Q: The target is a glyoxalase/bleomycin resistance protein/dioxygenase from Pseudofrankia.

Target sequence: MMIKLNVGSLDAGVKFYGAVFGAKLALKIQSNAGVVTFPNGGPGLILLPGHADGAKAGAFVIQVPNLREAQARAVSNGATVQGEFTGTPNNQTGRSIDLLDPWGNQVEILQLG

Starting minibinder: GLVLNINYVKGGERKVFPMEIWAPDIITSDAELRYFGRALEAAKQLARAVLKRMVEEDPGVTQEDLRRALEDFARQAERAMREAEERYRAQ

The predicted pose of the binder on its target:
């Protein structure tokens, strides 16, 4: 399963998801579109550039080992914090932060435990 | 790496979009072979996303053009997978 995102450019999208989440470029069509994958084996992201209308993907969740470190990297790379939540997803304790990436895609980062 | 091509026809003219796939040139483990298979499945999804965008944005590209191009791409991906498996098992 892969999630499709509209980003400003492939290079910028790869830089953001790489710097914040350690995502790696796995596929590309020239410098136009590509797929990044995550080191922990979550769903891949299809990055489609050239979309000035701010289209949003549906929200998706990335589990991170350290919520505050991931938040700091995300903000340093242009993300915006939208909210913070505490809950028990599927009877597990967790904390999460809703982010917007630099292009307005909704990303929730989640730390369990 | 590997290069597979999206081939389709627009306005009577054949277009080719090369896709670069980050994969090892030589597969040396079961884990690498499984990764290669997942990369080829992701490649088919990327090809579909790009072709769908072209149909939505370019009146010269039809749904039939998309279908044919995806079938061609899938055959390329299947051939690449078979060749990788044969080479790996021959080691």
């Amino acid at each position: 399963m892969m999630i499709k995102l509209n980003v400003g450019s492939l290079d910028a999208g790869v830089k953001f998801y790489g710097a914040v989440f350690g995502a790696k470029l796995a596929l590309k069509i020239q410098s136009n579109a590509g797929v990044v994958t995550f080191p922990n084996g979550g769903p891949g992201l299809i990055l489609l550039p050239g979309h000035a209308d701010g289209a949003k993907a549906g929200a998706f969740v990335i589990q991170v080992p350290n919520l505050r470190e991931a938040q700091a990297r995300a903000v340093s790379n242009g993300a915006t914090v939208q909210g913070e939540f505490t809950g028990t997803p599927n009877n597990q304790t967790g904390r999460s932060i809703d982010l917007l990436d630099p292009w307005g895609n909704q990303v929730e980062i989640l730390q369990l435990g | 790496g590997l290069v597979l091509n999206i081939n389709y026809v627009k306005g009577g003219e054949r277009k080719v979009f090369p896709m670069e796939i980050w994969a090892p040139d030589i597969i040396t483990s079961d884990a690498e072979l499984r990764y290669f298979g997942r990369a080829l499945e992701a490649a088919k999804q990327l090809a579909r996303a790009v072709l769908k965008r072209m149909v939505e944005e370019d009146p010269g590209v039809t749904q039939e053009d998309l279908r044919r191009a995806l079938e061609d791409f899938a055959r390329q991906a299947e051939r690449a997978m078979r060749e990788a498996e044969e080479r790996y098992r021959a080691q």

A: All structures and binding effects described here come from computation rather than experiment.

Q: What does R53→V do in the binder's first helix?

A: It is predicted to diminish binding. R53 hydrogen-bonds to target N6 and rests against target L48. Valine is much shorter and cannot make that bond, a likely reason the variant has no reliable placement on the target.

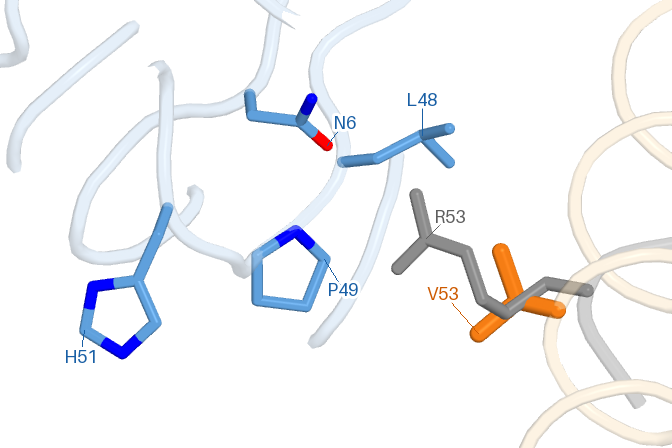
R53→V beside target N6, L48 and P49, with the old side chain gray, the new one orange and target residues blue. These views use one predicted model apiece and draw its polar contacts as dashes; the text counts only contacts that most of the models share.

Q: What about E20→P + V50→T?

A: The predicted effect is negative, with no clear binding position. Binder E20, in the second strand, pairs its backbone with target K28, while binder V50 touches target I29. Proline lacks a backbone NH and threonine adds polarity, so either could be responsible.

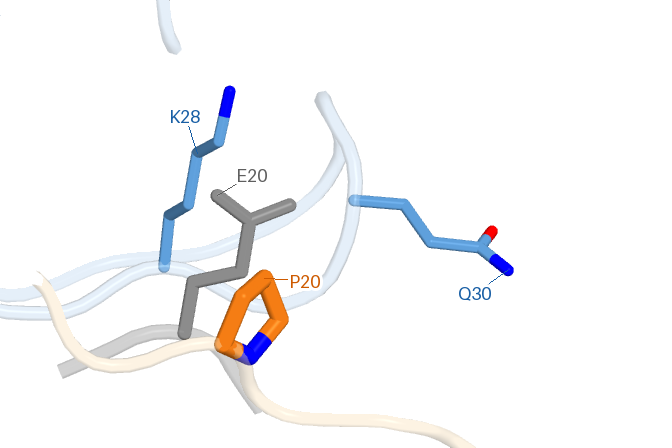
E20→P overlaid on the template's pose, near target K28 and Q30.

Q: How does R53→Y fare?

A: It is inferior by the score to the template, the best design so far, and its placement is uncertain. Tyrosine can hydrogen-bond, but its rigid ring may not reach target N6 as flexible arginine does.

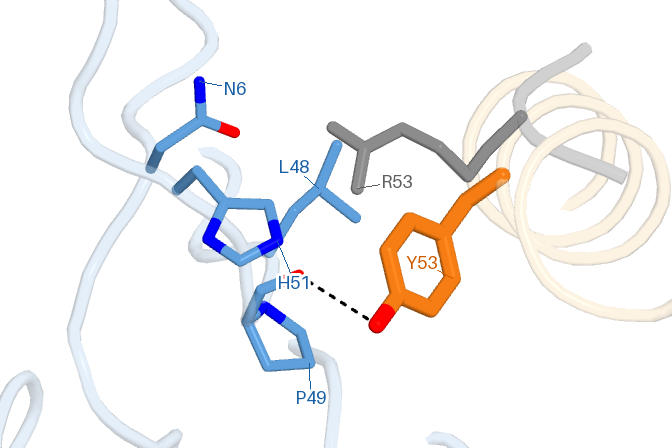
R53→Y with target N6, L48 and P49.

Q: And L46→H, in the same helix?

A: This change is predicted to destabilize the complex. L46 nestles among target L27, I29, A33, G34 and V35. The variant has no dependable pose, but polar histidine probably suits that greasy patch poorly.

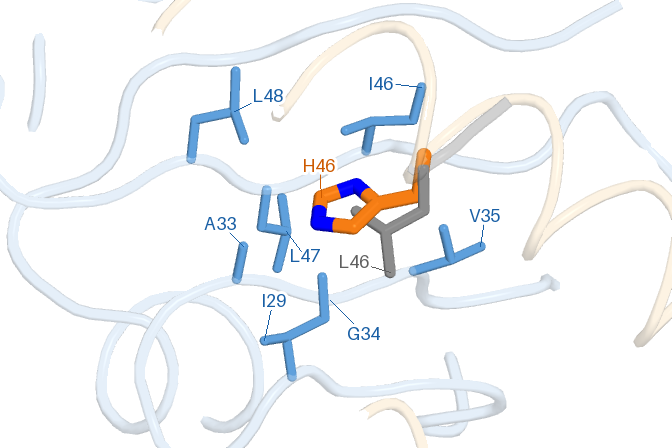
L46→H superimposed on the template's pose, near target I29, A33, G34 and V35.

Q: What happens with A49→W?

A: The variant is predicted to bind more weakly. Binder A49 lies where the helix meets target I46 and L48. Tryptophan may be too bulky there, though the modelled complex is too uncertain to show this.

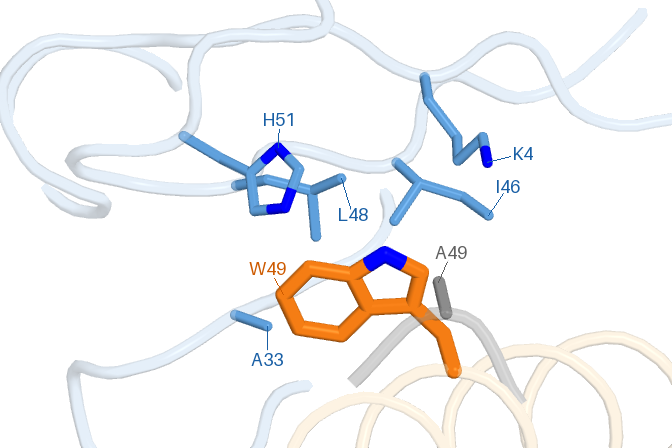
A49→W with target K4, I46 and L48.

Q: How about R53→A?

A: The predicted effect is negative, and no trustworthy pose emerges. A lone methyl group presumably gives up both arginine's bond to target N6 and its contact with target L48. The starting design remains the template.

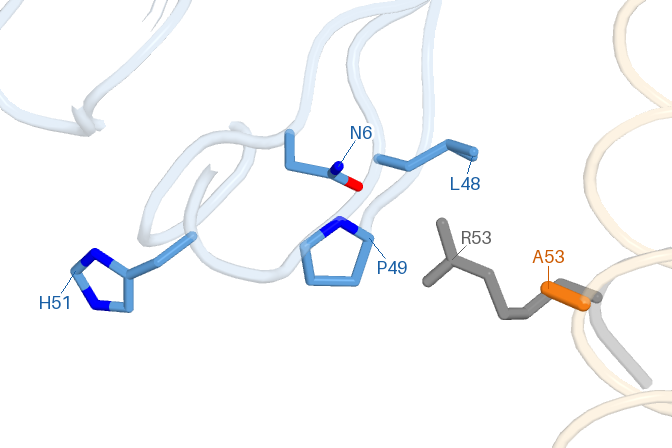
R53→A near target N6, L48 and P49.

Q: What does W22→D do in the loop after the second strand?

A: It is predicted to boost binding greatly and joins the template. Aspartate keeps the backbone hydrogen bond and contact with target A26, while tryptophan's contact with target K28 disappears. The contacts alone don't explain the gain; perhaps a small acidic residue suits a loop near that lysine.

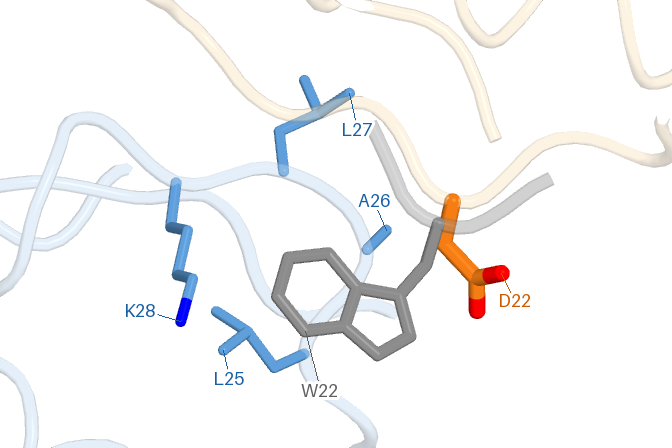
W22→D beside target L25, A26, L27 and K28.

Q: From there, what about L46→R?

A: It is far inferior by the score, with no credible docking position. Arginine brings a charge to where leucine meets target L27, I29 and V35, and burying it is probably costly.

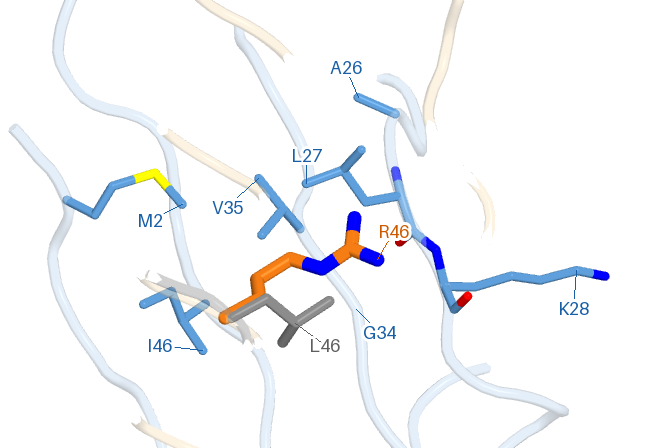
L46→R laid over the template's pose, with target L27, G34 and V35.

Q: And K52→E, in the first helix?

A: This step is predicted to stabilize the complex greatly, and it is carried forward. Binder K52 sits close to target K4, positive against positive. Glutamate forms a salt bridge instead, and that switch to attraction likely explains the gain. Binder Q45 also acquires a hydrogen bond to the backbone of target M2.

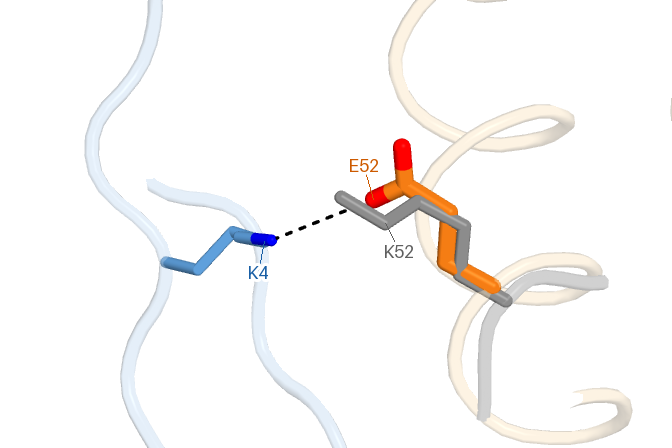
K52→E next to target K4.

Q: What comes of F17→L + D72→N?

A: The variant is predicted to bind more tightly, so both changes enter the template. In the binder's second strand, F17 only grazes target I29, whereas leucine settles against it. Binder position 72, in the second helix, has no lasting target contact either way. Leucine is the more obvious explanation, but this step cannot separate the two.

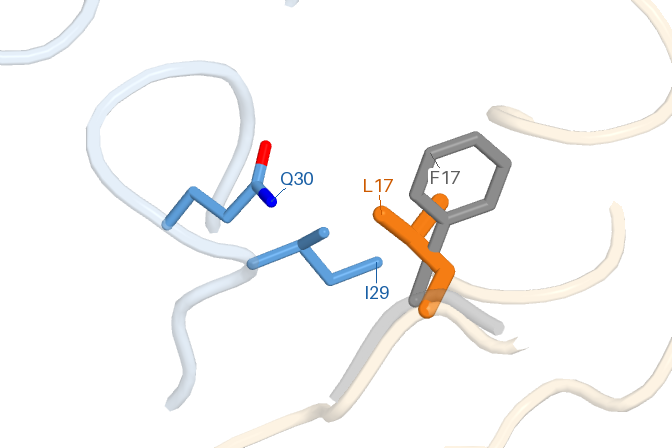
F17→L with target I29 and Q30.

Q: How does M19→L + E20→Y compare?

A: Predicted binding is essentially unchanged, and the template stays. Leucine retains methionine's contact with target I29 and adds target L27, while tyrosine preserves the backbone bond and contact with target K28. Binder I21 loses target L27, but binder L46 and A49 pick up target K28 and L48, respectively. These shifts may cancel out.

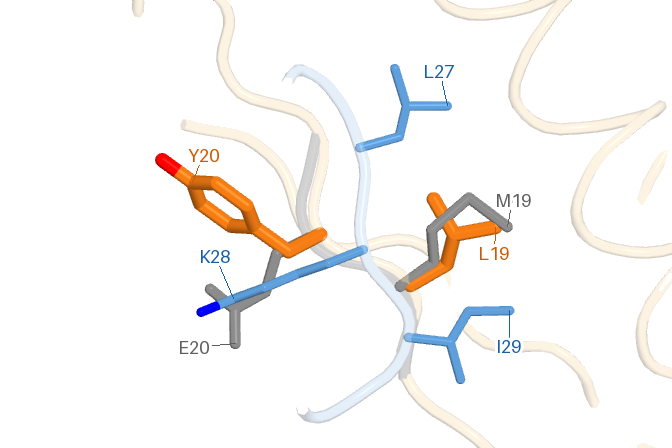
M19→L + E20→Y alongside target L27, K28 and I29.

Q: What about M19→W?

A: It is predicted to diminish binding sharply, leaving the binder's position unresolved. Methionine and leucine both fit against target I29, so the broad tryptophan ring is probably too large.

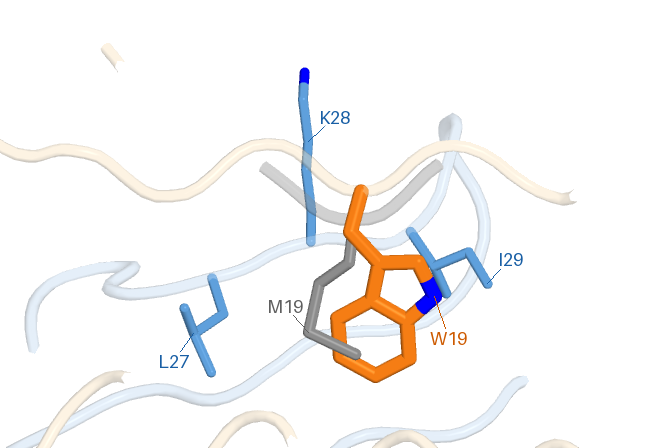
M19→W near target L27, K28 and I29.

Q: And E52→W + R53→H?

A: The predicted effect is strongly negative. Tryptophan loses the salt bridge to target K4 and finds no steady partner. In this template, R53 touches target L48 and hydrogen-bonds to target N6 and the P49 backbone; histidine merely brushes P49. Binder Q45 also loses its bond to target M2. Both changes plausibly contribute.

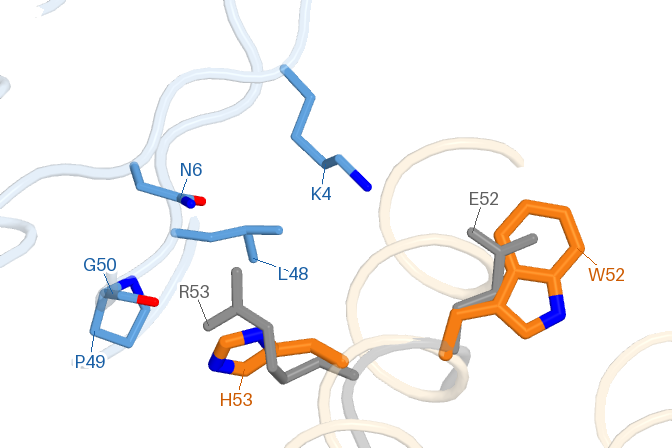
E52→W + R53→H with target K4, N6, L48 and P49.

Q: What does E20→R + L46→Q do?

A: It is predicted to destabilize the complex severely, and no reliable arrangement appears. Arginine may repel target K28, which binder E20 contacts, and glutamine brings polarity to the patch around target I29 and V35. The latter fits the other changes at binder position 46, but neither is isolated here.

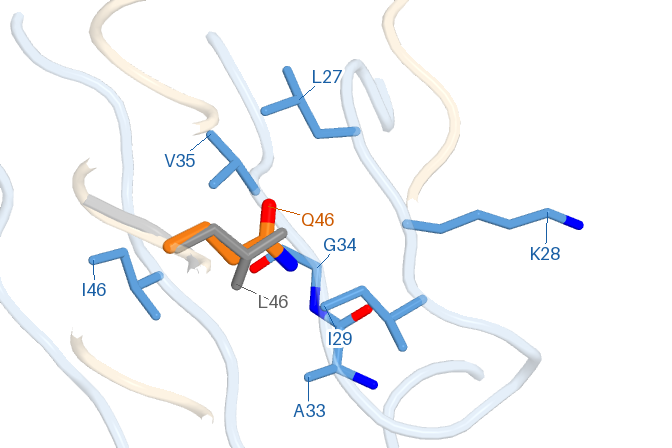
L46→Q overlaid on the template's pose, among target L27, I29, A33 and V35.

Q: How about Q45→E, in the first helix?

A: It is about level by the score and is not adopted. Glutamate, like glutamine, touches target M2 and hydrogen-bonds to its backbone. It adds a contact with target M1, while binder A42 loses one with target L27.

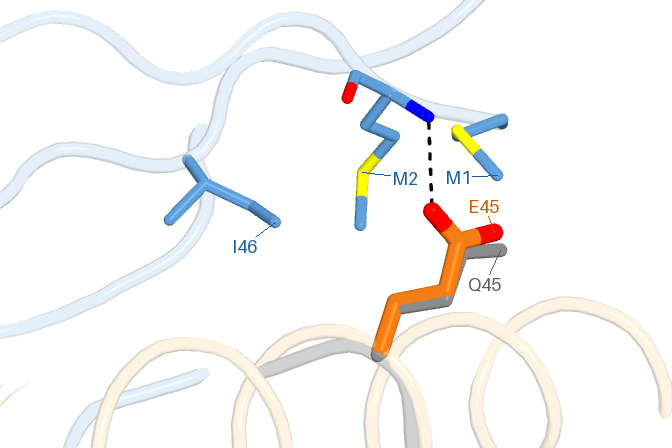
Q45→E beside target M1, M2 and I46.

Q: What happens with nearby A43→L?

A: The variant is predicted to bind far more weakly. Leucine presses against target L27, which alanine hardly reaches, and binder L46 gains target K28. However, binder E20 loses its packing against K28, and binder D22 loses both its backbone bond and its contact with target A26. The added bulk may pry the loop away.

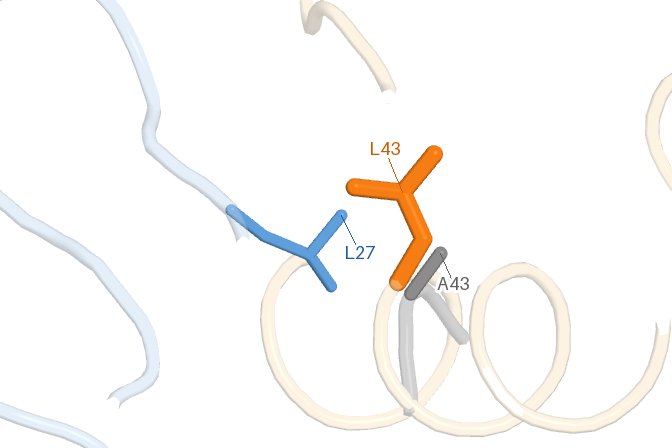
A43→L next to target L27.

Q: And R53→W?

A: It is inferior by the score. Tryptophan only skims target P49, giving up arginine's contact with target L48 and its hydrogen bonds to target N6 and the P49 backbone. Size apparently cannot replace those interactions.

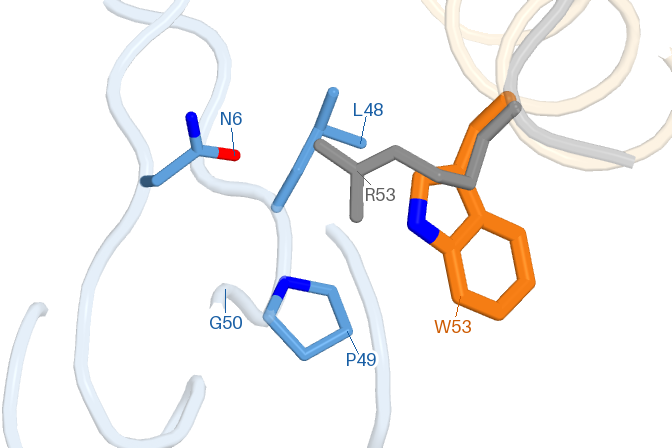
R53→W with target N6, L48, P49 and G50.

Q: Which design is best overall?

A: The one carrying F17→L + W22→D + K52→E + D72→N. It is predicted to bind far more tightly than the start, with a confidently modelled interface.

Its sequence: GLVLNINYVKGGERKVLPMEIDAPDIITSDAELRYFGRALEAAKQLARAVLERMVEEDPGVTQEDLRRALENFARQAERAMREAEERYRAQ

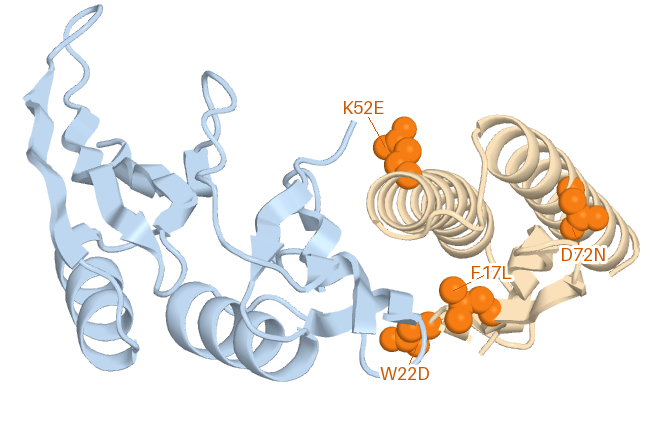
The whole final complex, with the target pale blue, the binder pale orange and side chains that differ from the start as orange spheres.

Q: What does this target want from a binder?

A: The predictions favor a nonpolar center with matched polar edges. At the center, binder L46 covers the patch around target L27, I29 and V35, supported by binder L17, M19, I21 and V50. Along one edge, binder positions 20 and 22 make backbone hydrogen bonds to target K28 and A26, with aspartate much preferred to tryptophan at 22.

On the binder's helix, they favor glutamate at 52 opposite target K4, and arginine at 53 reaching target N6, L48 and P49. Either glutamine or glutamate at 45 serves against target M2.

They disfavor polar or charged side chains at binder position 46, lysine at 52, replacing R53, and tryptophan at 19. Binder positions 43 and 49 appear best kept small, since even a change that adds a contact can cost others nearby.